A lone arginine, set near a run of glutamates in the loop between a helix and a strand, is the most distinctive residue of this site on the halobacterial output domain-containing protein from Halosimplex. Every structure and outcome here is computed, and none comes from a binding experiment.

Target sequence: MLSTKVSTEIAAREGVDPLQLDEPLYDVIDIGALERLVETAGGRQESELEVEFTYYGYDVVVDGSGAVTVTGGPSAAGDAAGESADQPATGR

Starting minibinder sequence: SIRREARRLRAAGRRALREWARRNGFDAEADPEADAEVEIEDGDLVLTFRGPFLPTRRRRLSLAISALIYVAENVPDLFRNFRIDRDGVIRLVN

The binder's second helix lies against the target's Tyr26 to Leu37, a loop reaches that arginine, Arg44, and its third strand pairs with the target's Glu48 to Glu52. Each step edits the baseline, the best design so far. Edited residues are always the binder's, and the residues they touch are the target's.

Helix residue Ile65 packs against Ile29, Ala33, Leu34 and Leu37, while loop residue Pro76 hydrogen-bonds to Arg44 through its backbone. What follows from lysine in place of Ile65 and asparagine in place of Pro76?

Prediction: The pair is highly damaging, and no reliable pose emerges. Burying a charge in a hydrophobic patch is probably costly, though losing the proline may also matter.

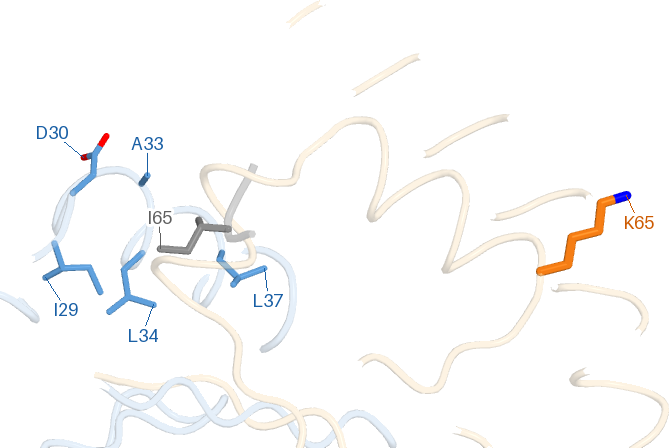
Lysine in place of Ile65, overlaid on the earlier pose near Ile29 and Leu37, with the old side chain gray, the new one orange and target residues blue. Each close-up shows one of several predicted models, with close polar atoms joined by dashes; the text counts only contacts that most of the models share.

In the same helix, Arg57 has no lasting contact and Leu68 rests on Leu37. How do methionine in place of Arg57 and isoleucine in place of Leu68 fare?

Prediction: This design is predicted to bind much worse. Ile68 still meets Leu37, and the binder's Phe79 gains Thr40 and Arg44, so contacts leave the drop unexplained.

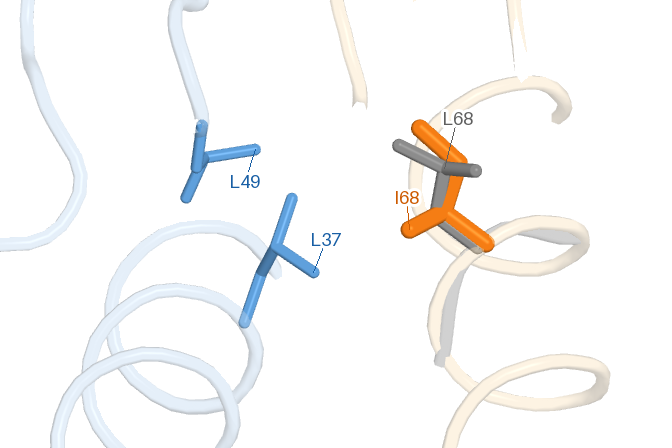
Isoleucine in place of Leu68, near the target's Leu37 and Leu49.

Helix residue Ile69 packs against Arg36 and Leu37, and strand residue Asp85 grazes Glu52. What about leucine in place of Ile69 and tryptophan in place of Asp85?

Prediction: The damage is severe, leaving the pose uncertain. Altered branching or the bulky ring could spoil the fit.

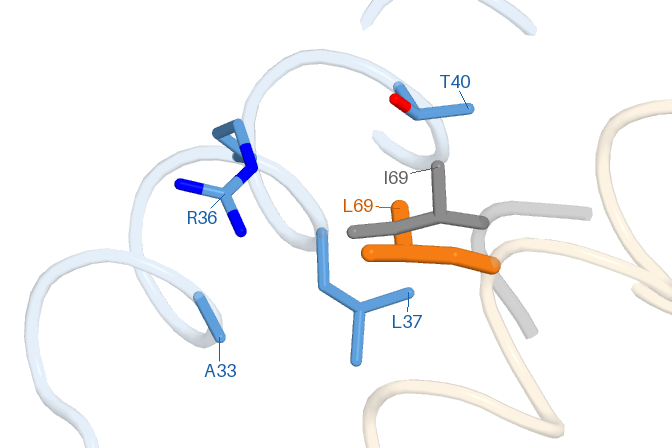
Leucine in place of Ile69, near the target's Arg36 and Leu37.

Phe82 pairs its backbone with Glu48 and Glu50. Arg86, just past the strand, pairs with Glu52 and forms salt bridges to Glu52 and Asp59. What do tryptophan in place of Phe82 and phenylalanine in place of Arg86 do?

Prediction: Much worse binding is expected, with no dependable pose. The large rings may disturb strand pairing, and the positive charge is gone.

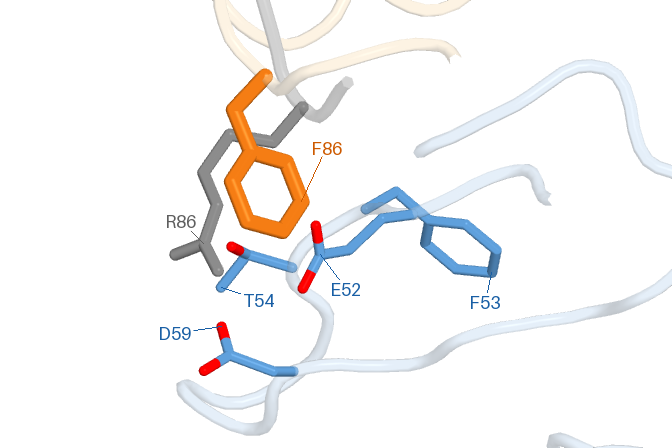
Phenylalanine in place of Arg86, near the target's Glu52 and Asp59.

Arg57 has no steady partner, and loop residue Arg80 skims Glu46, Ser47 and Glu48. What comes of phenylalanine in place of Arg57 and tyrosine in place of Arg80?

Prediction: Together they are highly damaging, and the binder finds no convincing position. Removing positive charge near an acidic target may contribute.

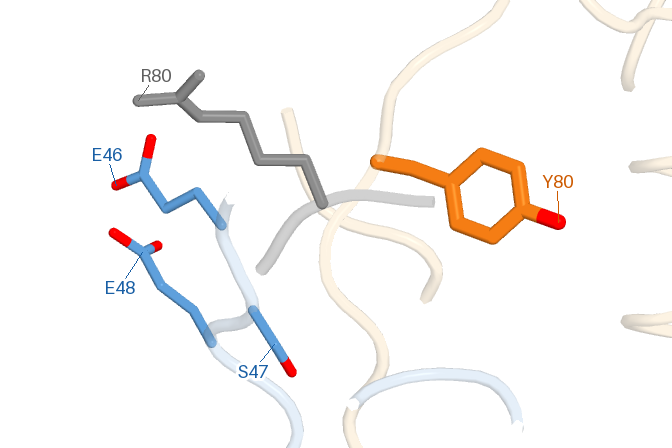
Tyrosine in place of Arg80, near the target's Glu46, Ser47 and Glu48.

Asp85 grazes Glu52, and Arg86 bridges to Glu52 and Asp59. What happens with asparagine in place of Asp85 and alanine in place of Arg86?

Prediction: The pair is tolerated, about level with the baseline, which stays. Ala86 keeps the backbone bond and packs on Glu52 and Phe53. Either the salt bridges are dispensable here, or removing the neighboring negative charge offsets their loss.

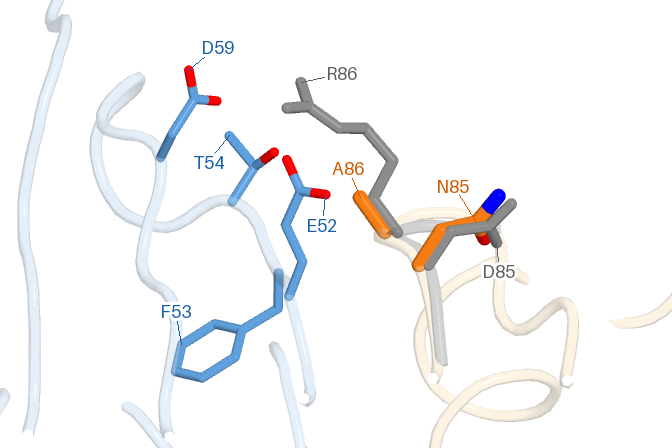
Alanine in place of Arg86 and asparagine in place of Asp85, near the target's Glu52 and Phe53.

Within the strand, Arg83 forms a salt bridge with Glu50, while Ile84 pairs with Glu50 and Glu52 and packs on Val51. How about methionine in place of Arg83 and threonine in place of Ile84?

Prediction: Modelled binding is much worse, and the pose is unresolved. Losing a charge pair and hydrophobic packing together plausibly loosens the strand.

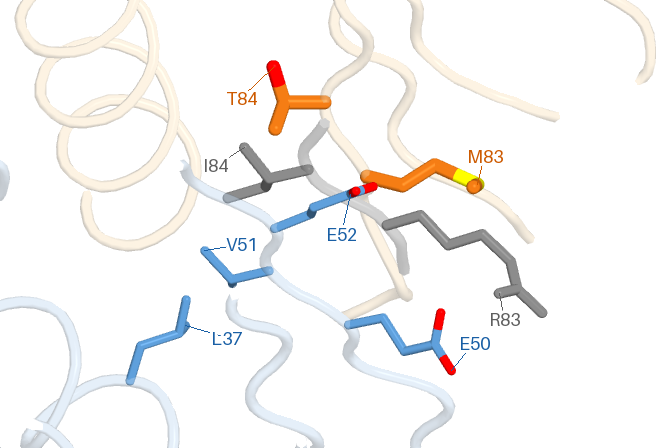
Threonine in place of Ile84 and methionine in place of Arg83, near the target's Glu50 and Val51.

Leu45, in the second strand, has no steady target contact, and Asp85 brushes Glu52. What results from isoleucine in place of Leu45 and asparagine in place of Asp85?

Prediction: This design is predicted to bind better and becomes the baseline. Contacts at both positions are unchanged. Asparagine may ease repulsion from Glu52, or isoleucine may suit the binder's sheet.

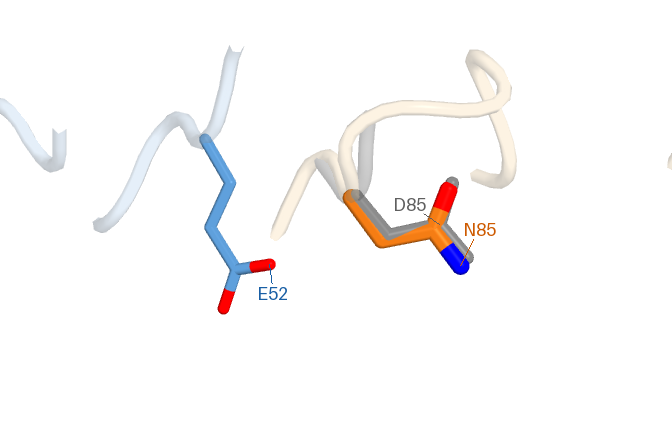
Asparagine in place of Asp85, beside the target's Glu52.

Loop residue Phe79 now packs on Ala41, while Arg86 packs on Glu52 and bridges to Asp59. How do leucine in place of Phe79 and lysine in place of Arg86 compare?

Prediction: The pair is damaging. Leu79 keeps Ala41, and Lys86 pairs with Glu52 and reaches Phe53 but lacks the salt bridge. That loss or leucine's smaller surface could be responsible.

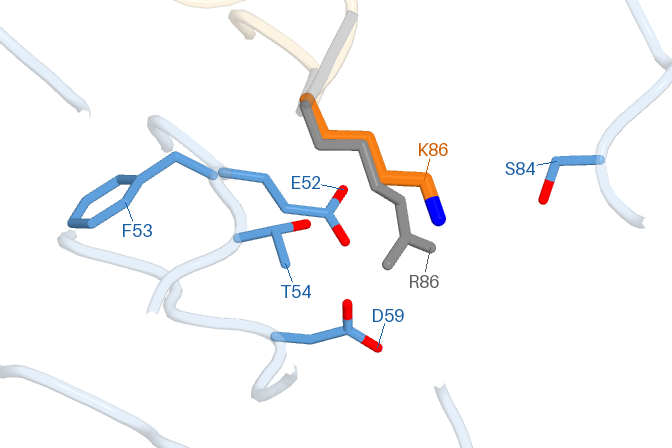
Lysine in place of Arg86, near the target's Glu52 and Asp59, with the old binder overlaid on the new pose.

Arg80 now shares a backbone bond with Glu48, and Asn85 grazes Glu52. What follows from leucine in place of Arg80 and leucine in place of Asn85?

Prediction: Binding is expected to be worse. Leu80 merely brushes Ser47 and Glu48, and Leu85 has no lasting contact. Hydrophobic side chains may suit this polar edge poorly.

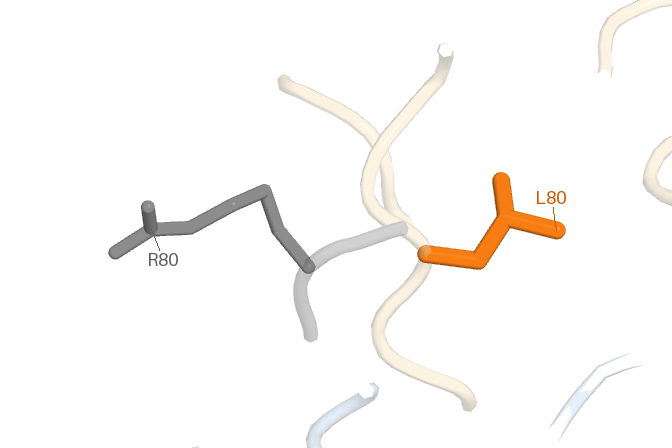
Leucine in place of Arg80, with the old binder overlaid on the new pose and no target residue close enough to draw.

Arg10 and Arg18, in the first helix, make no steady target contact. What do glutamate in place of Arg10 and valine in place of Arg18 bring?

Prediction: The pair is advantageous and joins the baseline. Neither new residue engages the target, but the binder's Leu78 gains a backbone bond to Arg44 and its Arg86 packs on Phe53, while its Arg80 loses the bond to Glu48. The effect is presumably indirect.

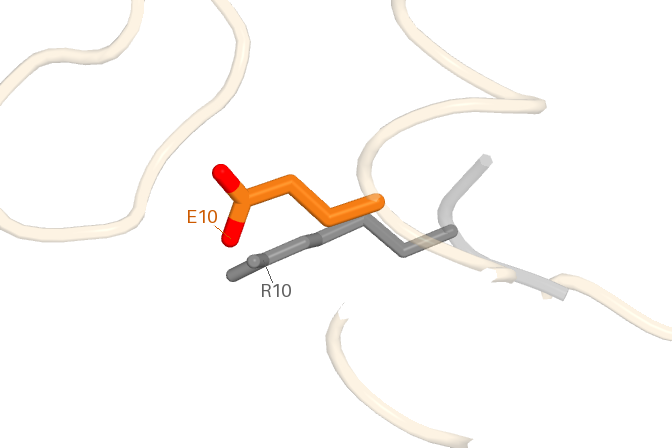
Glutamate in place of Arg10, with no target residue close enough to draw.

Helix residue Ala72 lightly touches Thr40, Ala41 and Arg44, and Arg86 bridges to Glu52 and Asp59. What about glutamate in place of Ala72 and alanine in place of Arg86?

Prediction: The design is predicted to bind much worse. Glu72 packs on Thr40 and bridges to Arg44, but the binder's Leu78 loses Arg44, and Ala86 lacks the salt bridges and Phe53 contact. Glutamate may compete with the loop for Arg44.

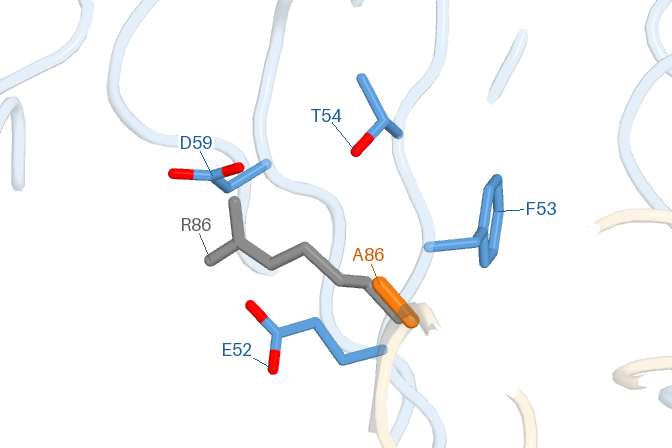
Alanine in place of Arg86, near the target's Glu52 and Asp59.

Helix residue Arg58 hydrogen-bonds to the Tyr26 backbone and packs along Tyr26 to Ile29, while Ile84 rests on Val51. How do tyrosine in place of Arg58 and tyrosine in place of Ile84 fare?

Prediction: They are severely damaging, and no trustworthy pose remains. Rigid rings may fit poorly in either spot.

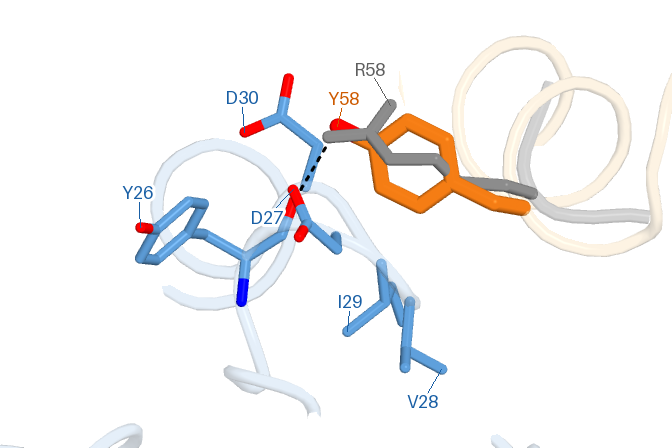
Tyrosine in place of Arg58, beside the target's Tyr26 to Asp30.

Leu17, in the first helix, has no steady target partner, and Asn85 skims Glu52. What comes of phenylalanine in place of Leu17 and aspartate in place of Asn85?

Prediction: Computed binding is much worse. Contacts at these positions are unchanged, but the binder's Leu78 loses Arg44. Renewed repulsion from Glu52 or strain in the binder's fold could explain it.

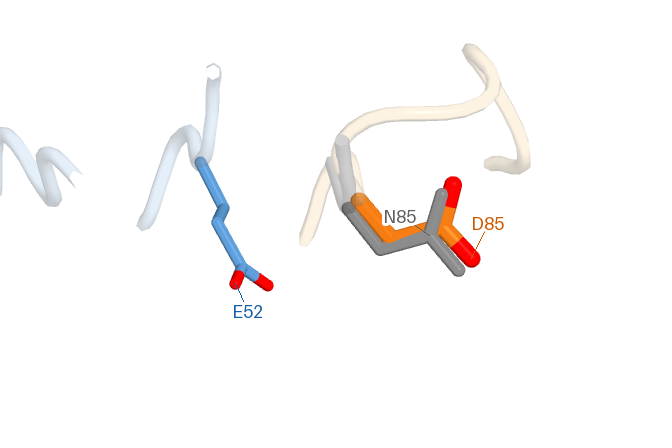
Aspartate in place of Asn85, beside the target's Glu52.

Pro76 bonds to Arg44, while Phe82 packs on Ala41 and pairs with Glu48 and Glu50. What happens with valine in place of Pro76 and tyrosine in place of Phe82?

Prediction: The damage is large. Val76 and the binder's Leu78 lose Arg44, and Tyr82 keeps only the Glu50 pairing, although the binder's Arg80 regains Glu48. Proline may shape the loop, and the added hydroxyl may crowd Ala41.

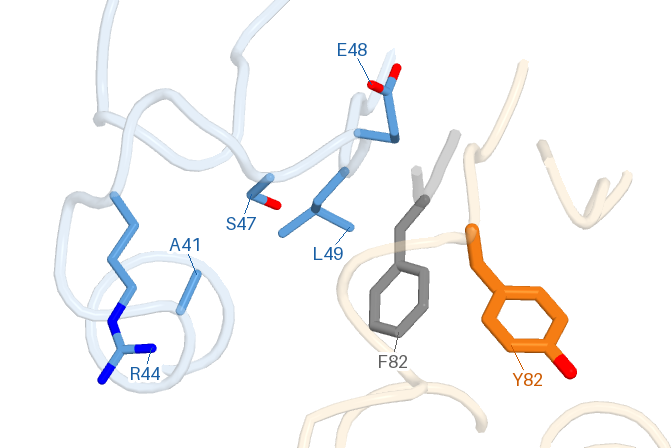
Tyrosine in place of Phe82, near the target's Ala41, Arg44 and Glu48.

Loop residue Arg50 makes no lasting contact, and Arg86 bridges to Glu52 and Asp59. What results from tyrosine in place of Arg50 and alanine in place of Arg86?

Prediction: Much worse binding is expected. Tyr50 finds no partner, and Ala86 keeps the backbone bond and packing without the salt bridges. Since an earlier pair tolerated this alanine, Tyr50 or the changed background may matter.

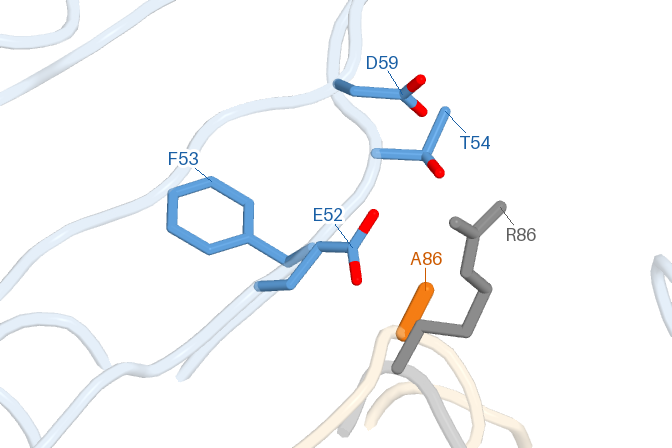
Alanine in place of Arg86, near the target's Glu52, Phe53 and Asp59.

Ala72 sits lightly against Thr40, Ala41 and Arg44, and Arg86 engages Glu52, Phe53 and Asp59. How about glutamate in place of Ala72 and leucine in place of Arg86?

Prediction: This pair is highly damaging. The pose shifts, with Glu72 bridging to Arg44 and Leu86 packing on Val51 and Phe53. The binder's Arg57 and Arg83 gain bonds to Thr54 and Glu50, apparently too little to offset losing the Arg86 bridges and Leu78's hold on Arg44.

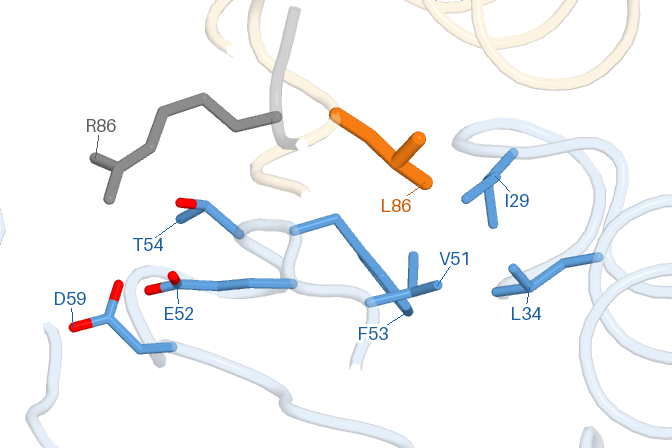
Leucine in place of Arg86, near the target's Val51, Glu52 and Phe53.

Pro76 holds Arg44, and Arg86 bridges to Glu52 and Asp59. What do glutamine in place of Pro76 and histidine in place of Arg86 do?

Prediction: The design is predicted to bind much worse. Gln76 and the binder's Leu78 lose Arg44, and the mostly neutral His86 keeps the backbone bond and packing but no salt bridge. Both ends of the strand probably loosen.

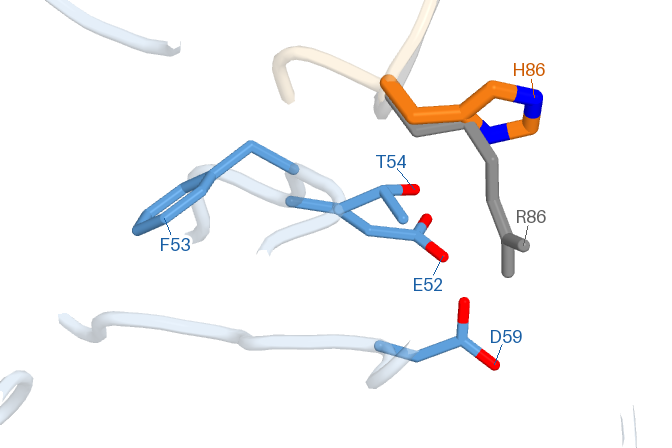
Histidine in place of Arg86, near the target's Glu52 and Asp59.

Helix residue Ser62 grazes Asp30, and Pro76 bonds to Arg44. What follows from asparagine in place of Ser62 and threonine in place of Pro76?

Prediction: The pair is severely damaging. Asn62 hydrogen-bonds to the Asp30 backbone, but Thr76 and the binder's Leu78 lose Arg44, and its Arg58 slips off Ile29. Again, the loop seems to depend on proline.

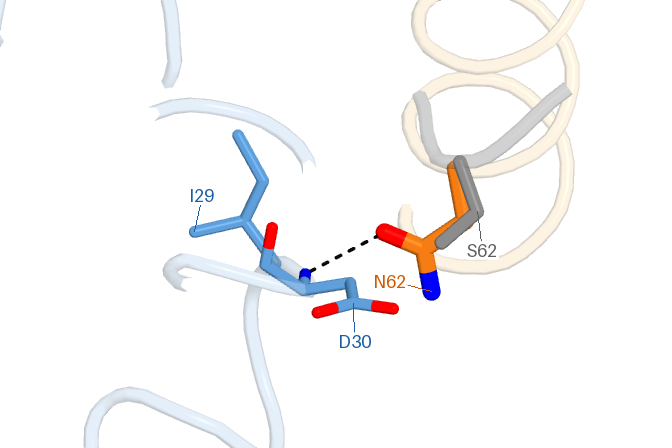
Asparagine in place of Ser62, near the target's Ile29 and Asp30.

The best design carries glutamate in place of Arg10, valine in place of Arg18, isoleucine in place of Leu45 and asparagine in place of Asp85. It is predicted to bind much better than the start, with a confidently modelled interface.

Final sequence: SIRREARRLEAAGRRALVEWARRNGFDAEADPEADAEVEIEDGDIVLTFRGPFLPTRRRRLSLAISALIYVAENVPDLFRNFRINRDGVIRLVN

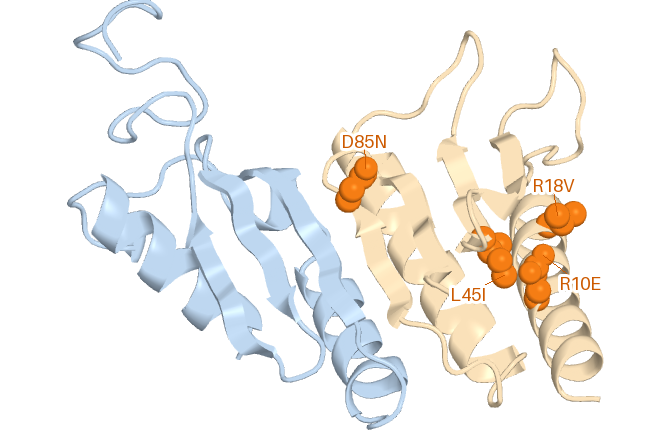
The final complex, with the target pale blue, the binder pale orange and side chains that differ from the start as orange spheres.

Because edits come in pairs, preferences at single positions are inferences. The predictions favor aliphatic side chains at binder positions 61, 65, 68 and 69 over the target's Ile29 to Leu37 patch, with Arg58 reaching the target's Tyr26. They favor a small residue at binder position 72 and proline at 76, in a loop whose backbone holds the target's Arg44. Along the target's strand, they favor backbone pairing with the binder's Phe82 and Ile84 packed alongside, neutral polar Asn85 and, less certainly, Arg86 facing the target's Glu52 and Asp59. They argue against charge in the hydrophobic patch, bulkier rings on the pairing strand, and new contacts that cost the loop its hold on the target's Arg44.